# Antibody mutations against a Cellvibrionaceae pseudouridine synthase

The target is a pseudouridine synthase from Cellvibrionaceae, possibly a single domain of it: MTAVLSILSAIETELKSTQLWSEQRPSDEALASSQPFCIDTLTLPQWIQFVLLERLKHMIKLDTPLPAQCGVAPMAEEYFKPTNDGQRLIALLNELDQVLSRQTTR

The starting antibody Fv, numbered sequentially along each chain: VH: EVQLVQSGAEVKKPGESLRISCKGSGYIFTYSSITWVRQMPGKGLEWMGRINLYYSVTNYSPSFQGHVTISADKSISTAYLQWSSLKASDTAMYYCARTDFFGNGNLDYWGQGTLVTVSS VL: DIQMTQSPSSLSASVGDRVTITCRASQSISGYLNWYQQKPGKAPKLLIYAASRLESGVPSRFSGSGSGTDFTLTISSLQPEDFATYYCQQGYDIASLTFGQGTKVEIK

Folding the sequences together gives this model.
């Protein structure tokens, strides 16, 4: 639980420090996309900010079982491939999956 | 623990209506979509449609559009699959499944199945 | 919609064999390909998501690979409990998921 919150905080900090944090929430229509990670309506950093972080924090606050993994790191690798950056964010997403797999009971 | 529990088996006649249910527990129900999958006897898996519970958006396979209705009652964490007029060809096992919360498009938890038999 | 074609439709194998099942998409689905195992009378069980990531509790003899249109499920050393039907499924278009037709793995 604490380890998950630590990683979520680190992801938020990384998004902010690399200027990937958005000040404006996407529309409900954009967030309801039928594509994986809302790839047709959001950037991956927006999806992380407004879906991943918000929902995981809410699940923790409610003491709801967390998923066994997120599986976001492979998508981040693809997203950042053209610019060859985002390595720290990718590492944090992999770390999140590792921590989730250790804490989660199915 | 995450569970999807479906309503019991049904024996029906052509032309009758039917609604089967899928109750989710152990997670925040609206954070996942519920998908319905048909499996006819001895056949493969067929996607029927899904409901996005957070935004109340429903999508249907063209093969089932107009034949079935997918709905939910969020207050009791339950999704429904409904026919207004069953056909003999609707005889099959029906599964509900949860679409992955994290956008991978996978079906990570499945209900036990509801057998629907439609015969004259 | 996105059509998924599995090969072969069935195969016979012995315990200890290496088994390979392929899945081809009619258009690129990036890495959004999932694999399921189904035994008679049971619901399908997720094995692999995002083309290559093992679901929790899945034995390491299972592996997945591929991206774009061509994907492979491999069982490195077939065990008695692995005789089942396997399905691929694209998760790229969540509003219109599609499954492969299935591959039945039978004892030789």
């Amino acid at each position: 639980m604490t380890a998950v919150l630590s990683i979520l905080s680190a992801i938020e900090t990384e998004l902010k420090s690399t200027q990937l944090w958005s000040e404006q929430r996407p529309s409900d229509e954009a967030l309801a996309s039928s594509q994986p990670f809302c790839i047709d309506t959001l950037t991956l950093p927006q999806w992380i900010q407004f879906v991943l972080l918000e929902r995981l924090k809410h699940m923790i606050k409610l003491d709801t079982p967390l998923p066994a993994q997120c599986g976001v790191a492979p998508m981040a690798e693809e997203y950042f491939k053209p610019t060859n950056d985002g390595q720290r964010l990718i590492a944090l997403l992999n770390e999140l999956d590792q921590v989730l797999s250790r804490q989660t009971t199915r | 623990e995450v569970q999807l529990v479906q309503s019991g088996a049904e024996v029906k006649k052509p032309g009758e209506s039917l609604r089967i249910s899928c109750k989710g527990s152990g997670y925040i129900f609206t954070y996942s979509s519920i998908t319905w999958v048909r499996q006819m006897p001895g056949k493969g898996l067929e996607w029927m449609g899904r409901i996005n519970l957070y935004y109340s958006v429903t999508n249907y396979s063209p093969s089932f559009q107009g034949h079935v209705t997918i709905s939910a009652d969020k207050s009791i964490s339950t999704a429904y699959l409904q026919w207004s007029s069953l056909k003999a060809s609707d005889t099959a096992m029906y599964y509900c499944a949860r679409t992955d919360f994290f956008g991978n498009g996978n079906l990570d938890y499945w209900g036990q199945g509801t057998l629907v038999t439609v015969s004259s | 919609d996105i059509q998924m074609t599995q090969s072969p439709s069935s195969l016979s194998a012995s315990v200890g064999d290496r088994v390979t099942i392929t899945c081809r998409a009619s258009q690129s689905i990036s890495g959004y390909l999932n694999w399921y195992q189904q035994k008679p009378g049971k619901a399908p069980k997720l094995l692999i998501y995002a083309a290559s990531r093992l679901e929790s509790g899945v034995p390491s003899r299972f592996s997945g690979s591929g991206s774009g249109t061509d994907f492979t499920l491999t069982i490195s050393s077939l065990q008695p409990e692995d005789f089942a039907t396997y399905y691929c499924q694209q998760g790229y278009d969540i509003a219109s998921l599609t499954f492969g037709q299935g591959t039945k793995v039978e004892i030789k």

All structures and binding outcomes here are computed predictions, not experimental measurements.

## Candidate 1

Heavy-chain Tyr31→Gly, in CDR-H1, is predicted to be harmful. Glycine removes the aromatic ring and loosens the backbone, but neither this candidate nor the starting antibody docks in a reliable orientation, so no particular contact can be blamed. The starting sequence remains the baseline.

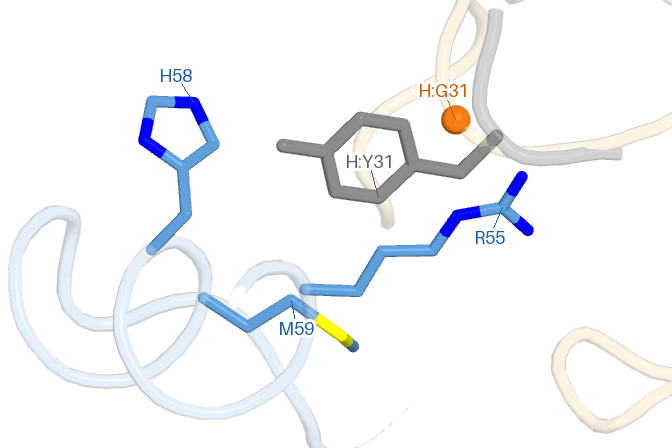
Heavy-chain Tyr31→Gly, with the old side chain in gray, the new residue in orange and target Arg55, His58 and Met59 in blue. These views use one predicted model apiece and draw its polar contacts as dashes; a bond that most other predictions lack is treated as absent in the text.

## Candidate 2

Heavy-chain Tyr31→Glu leaves the modelled interaction about the same. The docking is still uncertain, so we cannot tell whether the carboxylate finds a partner. The baseline keeps its tyrosine.

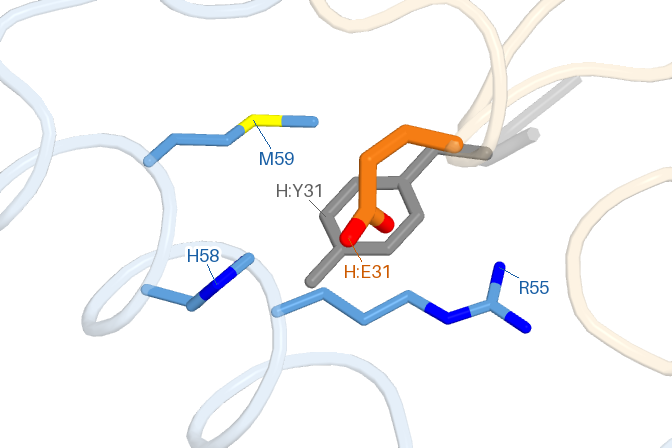
Heavy-chain Tyr31→Glu with target Arg55, His58 and Met59.

## Candidate 3

With heavy-chain Tyr109→Asp in CDR-H3 and light-chain Ala95→Leu in CDR-L3, the modelled interaction gets weaker. One mutation trades a ring for a charge and the other adds hydrophobic bulk, but there is no dependable complex in which to separate their effects. Neither is kept.

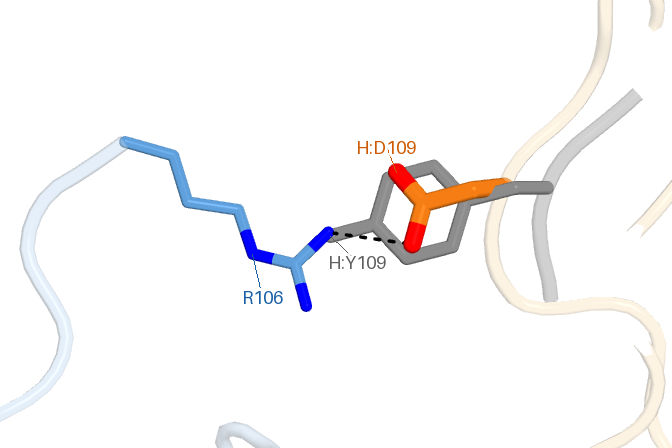
Heavy-chain Tyr109→Asp with target Arg106.

## Candidate 4

Light-chain Ile94→Leu, in CDR-L3, is predicted to be helpful. The antibody now settles into a defined orientation, with Leu94 lying against the target's Ser34–Gln35–Pro36 loop and making a main-chain-to-main-chain hydrogen bond with Ser34.

The two side chains are isomers, so shape is the likely explanation. Isoleucine branches at the β-carbon, right beside the backbone, whereas leucine branches one atom further out and may let the two main chains approach. This becomes the baseline.

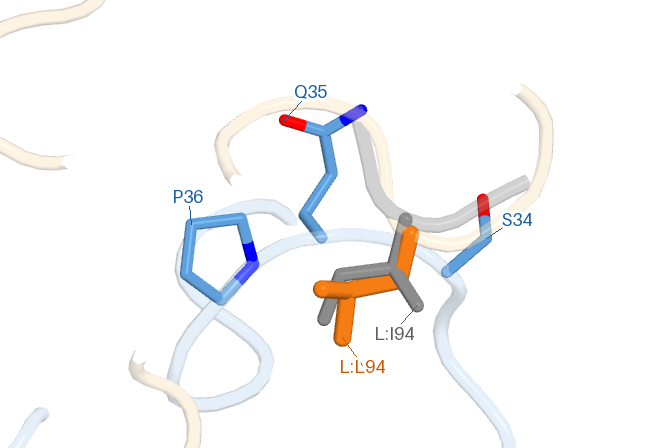
Light-chain Ile94→Leu with target Ser34, Gln35 and Pro36.

## Candidate 5

Heavy-chain Gly26→Ala and Tyr31→Lys, both in CDR-H1, make the modelled interaction much weaker. The defined orientation is lost. In the baseline, Gly26 only grazes target Pro65, while Tyr31 rests on the target helix at Arg55, His58 and Met59 and hydrogen-bonds to His58.

Lysine gives up the ring and would bring a positive charge near target Arg55. That is a plausible cause, although alanine could also strain the loop. Both are dropped.

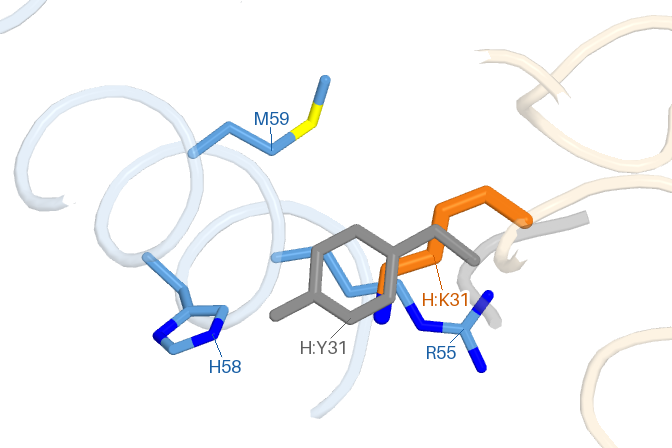
Heavy-chain Tyr31→Lys with target Arg55, His58 and Met59.

## Candidate 6

Light-chain Tyr92→Trp with Ala95→Leu is predicted to be harmful. In the baseline these CDR-L3 residues only brush the target, Tyr92 at Ser34 through Pro36 and Ala95 at Ser34. With both enlarged, the docking becomes uncertain again. Crowding around light-chain Leu94 is possible, but we cannot assign it to either mutation, and the baseline stands.

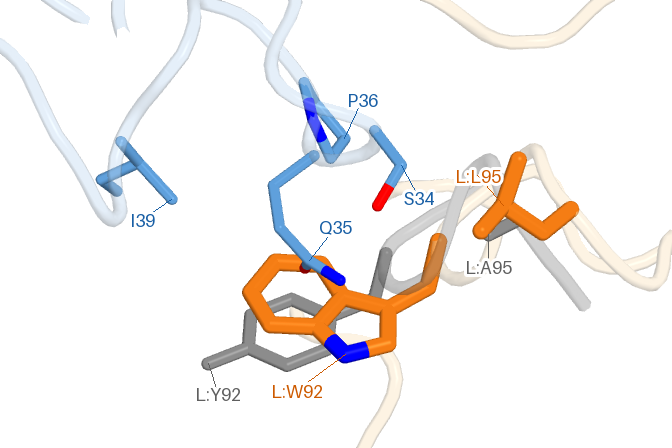
Light-chain Tyr92→Trp and Ala95→Leu with target Ser34, Gln35, Pro36 and Ile39.

## Candidate 7

The modelled interaction gets stronger with heavy-chain Asn52→Tyr in CDR-H2 and Asn104→Arg in CDR-H3. Asn52 has no persistent partner, whereas Tyr52 hydrogen-bonds to target Arg55. Arg104 preserves the asparagine's packing against target Phe37 and adds a hydrogen bond to the backbone of target Cys70. Heavy-chain Tyr55 also gains hydrogen bonds, to target Arg55 and the target Leu31 backbone.

Both new side chains appear to bridge gaps too wide for asparagine, though their shares of the gain are unresolved. Both enter the baseline.

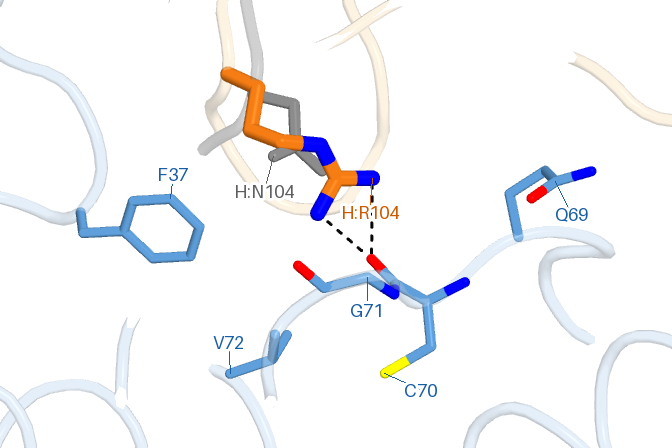
Heavy-chain Asn104→Arg with target Phe37 and Gln69 through Val72.

## Candidate 8

Heavy-chain Phe102→Leu, in CDR-H3, is predicted to be helpful. The phenylalanine contacts target Trp47, Leu52, Pro67, Gln69 and Cys70, while the leucine retains only Trp47, Pro67 and Cys70. CDR-H2 adjusts too: heavy-chain Tyr52 now packs against target Ala32, and heavy-chain Tyr55 loses its two new hydrogen bonds but gains packing on target Asp28.

A smaller, more flexible side chain may sit more comfortably in this largely hydrophobic patch, even though it touches less of it. Leu102 is carried forward.

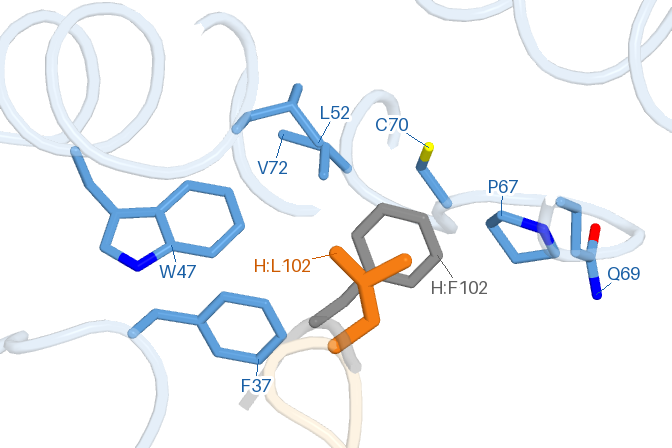
Heavy-chain Phe102→Leu with target residues including Trp47, Leu52, Pro67, Gln69 and Cys70.

## Candidate 9

Pairing heavy-chain Tyr31→Met with light-chain Leu94→Val is predicted to be very harmful. Met31 still lies against target Arg55 and His58 and makes a backbone hydrogen bond to Arg55, but the Met59 contact and the bond to His58 are gone. Val94 keeps the main-chain bond and packing with target Ser34, yet no longer reaches Gln35 or Pro36.

Heavy-chain Tyr55 recovers its hydrogen bonds, evidently without compensating. Coverage shrinks at both mutated sites, so either could be responsible. The baseline is unchanged.

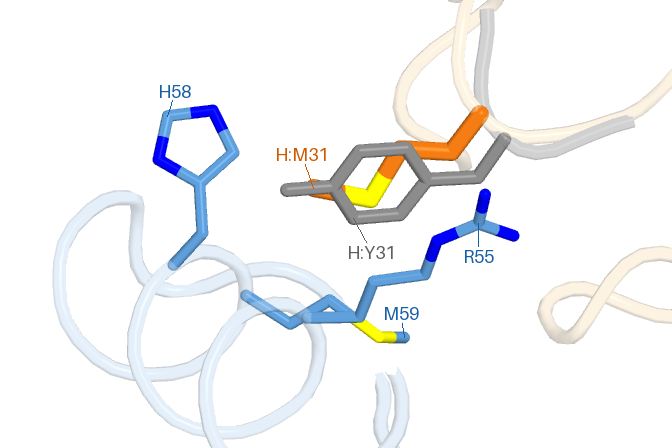
Heavy-chain Tyr31→Met with target Arg55, His58 and Met59.

## Candidate 10

Heavy-chain Thr99→Ile in CDR-H3 and light-chain Leu97→Ile in CDR-L3 together strengthen the modelled interaction. Neither position makes a lasting target contact before or after. Some packing is even lost: heavy-chain Tyr31 on target His58, heavy-chain Phe101 on target Met59 and light-chain Leu94 on target Gln35.

The contacts do not explain this gain, though better internal support for the loops is conceivable. Both isoleucines join the baseline.

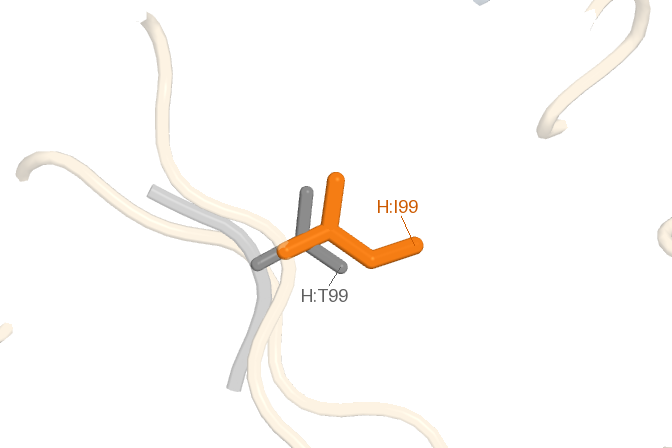
Heavy-chain Thr99→Ile, with no target residue near enough to be drawn.

## Candidate 11

Heavy-chain Tyr55→Arg in CDR-H2 and Gly103→Arg in CDR-H3 weaken the modelled interaction sharply. The tyrosine covers target Asp28, Leu31 and Ala32, but its replacement merely skims Asp28 and Ala32, with no salt bridge. Arg103 touches target Pro36 and Phe37 as lightly as the glycine does.

The antibody shifts, losing heavy-chain Tyr54's packing on target Arg55 and heavy-chain Arg104's backbone hydrogen bond, which in this baseline goes to target Gly71. The pair seems to add bulk and charge without finding partners for them, and is discarded.

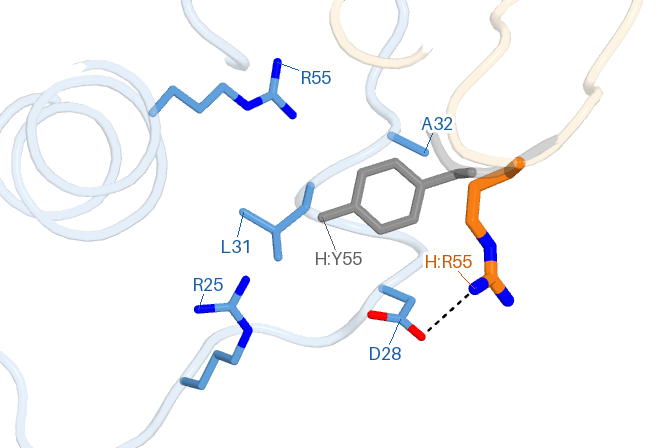
Heavy-chain Tyr55→Arg with target Arg25, Asp28, Leu31, Ala32 and Arg55.

## Candidate 12

Heavy-chain Ile28→Leu in CDR-H1, combined with light-chain Tyr92→Glu, is predicted to be strongly harmful. Leu28 stays on target Met59 and exchanges Thr64 for Leu62. The light-chain tyrosine packs against target Gln35, whereas glutamate makes only glancing contact with Gln35 and Pro36.

Replacing a packed ring with an unpaired charge looks like the costlier change, but the two are not tested apart. The baseline retains both original residues.

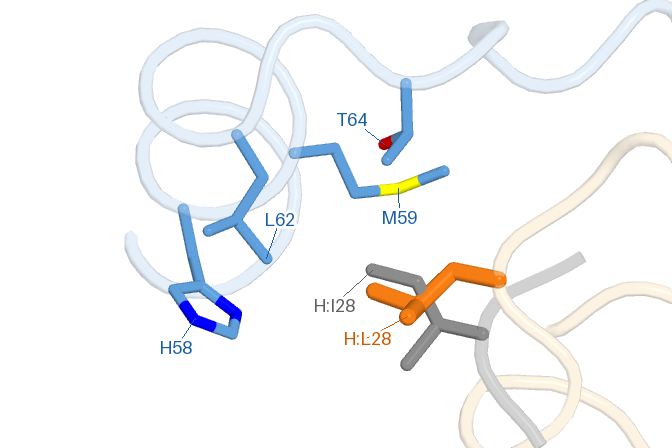
Heavy-chain Ile28→Leu with target His58, Met59, Leu62 and Thr64.

## Candidate 13

The modelled interaction gets far weaker with heavy-chain Tyr54→Glu and Tyr55→Gly in CDR-H2. Glu54 forms a salt bridge with target Arg55 in place of the tyrosine's packing, while Gly55 abandons target Asp28, Leu31 and Ala32.

Heavy-chain Phe101 and light-chain Tyr49 pick up contacts elsewhere, but neither these nor the ion pair appear to repay the loss of two aromatic surfaces. The baseline keeps both tyrosines.

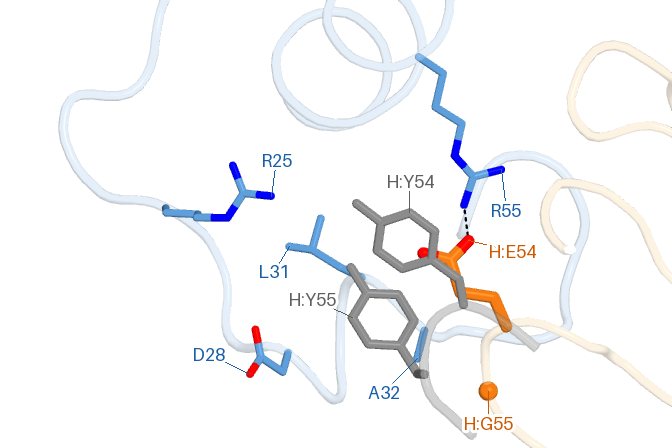
Heavy-chain Tyr54→Glu and Tyr55→Gly with target Arg25, Asp28, Leu31, Ala32 and Arg55.

## Candidate 14

Reverting heavy-chain Arg104→Asn is predicted to be very harmful. Arginine lies against target Phe37 and hydrogen-bonds to the Gly71 backbone, while asparagine only just reaches target Cys70. Heavy-chain Phe101 also leaves target Val51, and light-chain Leu94 leaves target Pro36.

This single mutation shows that Arg104 matters in its own right in the current model, probably because it offers both a long packing surface and hydrogen-bond donors at its tip. It stays.

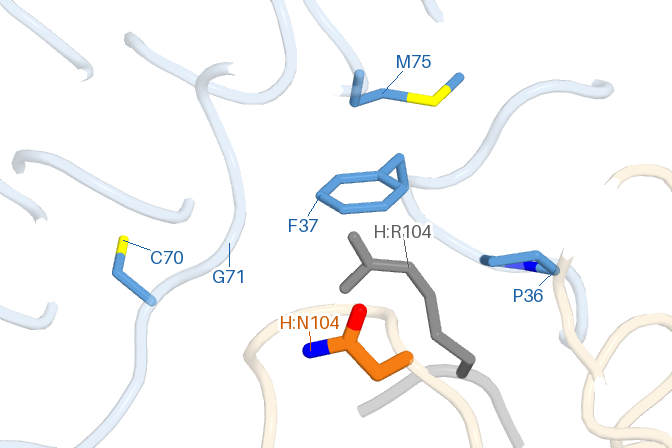
Heavy-chain Arg104→Asn with target Pro36, Phe37, Cys70, Gly71 and Met75.

## Candidate 15

Light-chain Ala95→Leu, this time alone, leaves the modelled interaction much weaker. Alanine scarcely touches target Ser34, whereas leucine packs against Gln35, and heavy-chain Tyr52 and Phe101 gain contacts too. However, heavy-chain Arg104 loses its hydrogen bond to target Gly71.

The extra bulk may disturb how the antibody seats, which would also fit the setbacks in candidates 3 and 6. Alanine remains in the baseline.

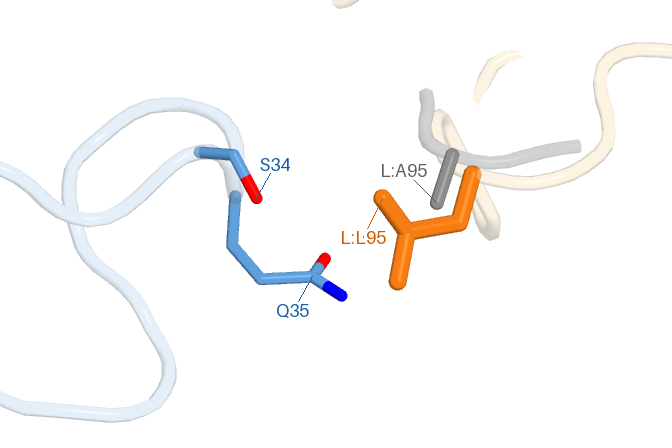
Light-chain Ala95→Leu with target Ser34 and Gln35, the old binder superimposed on the new pose.

## Candidate 16

Light-chain Leu94→Pro is predicted to be severely harmful. Proline keeps the contact with target Pro36 but loses both the packing and the main-chain hydrogen bond at Ser34. The antibody moves, and heavy-chain Arg104 comes away from target Phe37 and Gly71.

Proline has no amide hydrogen to donate and restricts backbone geometry, and either property could break the pairing with Ser34. The mutation is not kept.

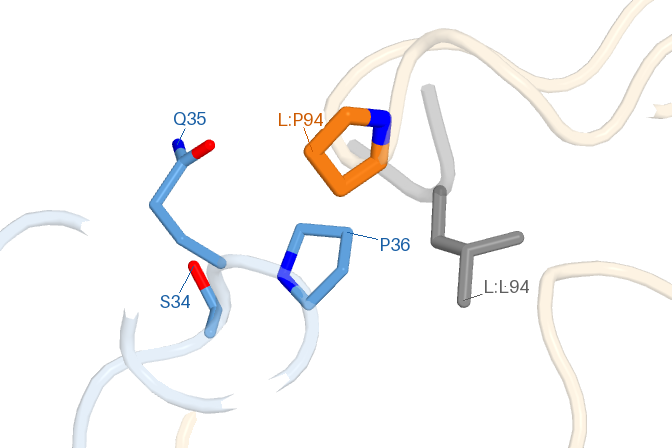
Light-chain Leu94→Pro with target Ser34, Gln35 and Pro36, the old binder superimposed on the new pose.

## The resulting design

The best design is candidate 10, which carries heavy-chain Asn52→Tyr, Thr99→Ile, Phe102→Leu and Asn104→Arg, plus light-chain Ile94→Leu and Leu97→Ile. Its modelled interaction is far stronger than the starting antibody's, and the interface is confidently predicted.

Its sequence is: VH: EVQLVQSGAEVKKPGESLRISCKGSGYIFTYSSITWVRQMPGKGLEWMGRIYLYYSVTNYSPSFQGHVTISADKSISTAYLQWSSLKASDTAMYYCARIDFLGRGNLDYWGQGTLVTVSS VL: DIQMTQSPSSLSASVGDRVTITCRASQSISGYLNWYQQKPGKAPKLLIYAASRLESGVPSRFSGSGSGTDFTLTISSLQPEDFATYYCQQGYDLASITFGQGTKVEIK

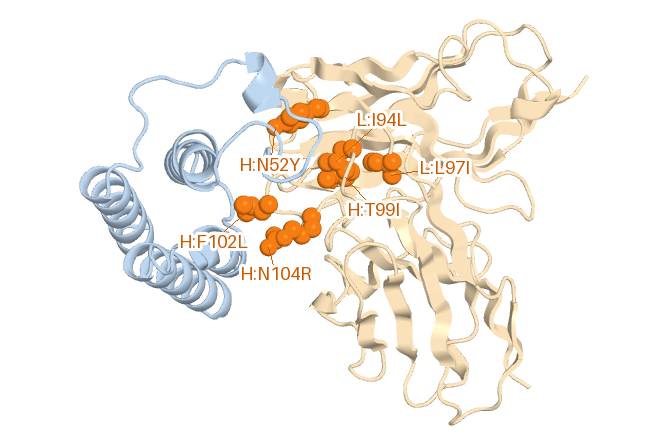
The final complex, with the target in pale blue, the binder in pale orange and side chains that differ from the start as orange spheres.

## What the predictions favor for this target

At the target's Ser34–Pro36 loop, the predictions favor leucine at light-chain 94, pairing main chains with Ser34, and a small alanine at light-chain 95. Light-chain Tyr92 and Tyr32 pack on target Gln35 and Pro36 respectively, and heavy-chain Arg50 adds a hydrogen bond to Ser34.

In CDR-H3, they favor a medium-sized aliphatic residue at heavy-chain 102, against target Trp47, Pro67 and Cys70, and arginine at heavy-chain 104, spanning target Phe37 and the Gly71 backbone. Both preferences rest on single mutations. The isoleucines at heavy-chain 99 and light-chain 97 help as a pair, apparently indirectly.

The target's helical surfaces are mostly met by aromatics. Heavy-chain Tyr31, Tyr52, Tyr54 and Phe101 surround target Arg55, heavy-chain Tyr55 covers target Asp28, Leu31 and Ala32, and heavy-chain Ile28 sits on target Met59 and Thr64. The evidence for individual residues here is softer, since it comes largely from paired mutations.

The predictions argue against proline or isoleucine at light-chain 94, leucine's bulk at light-chain 95 and shortening heavy-chain 104 to asparagine. They also disfavor every combination that trades a packed tyrosine for a charged residue, even when a salt bridge forms.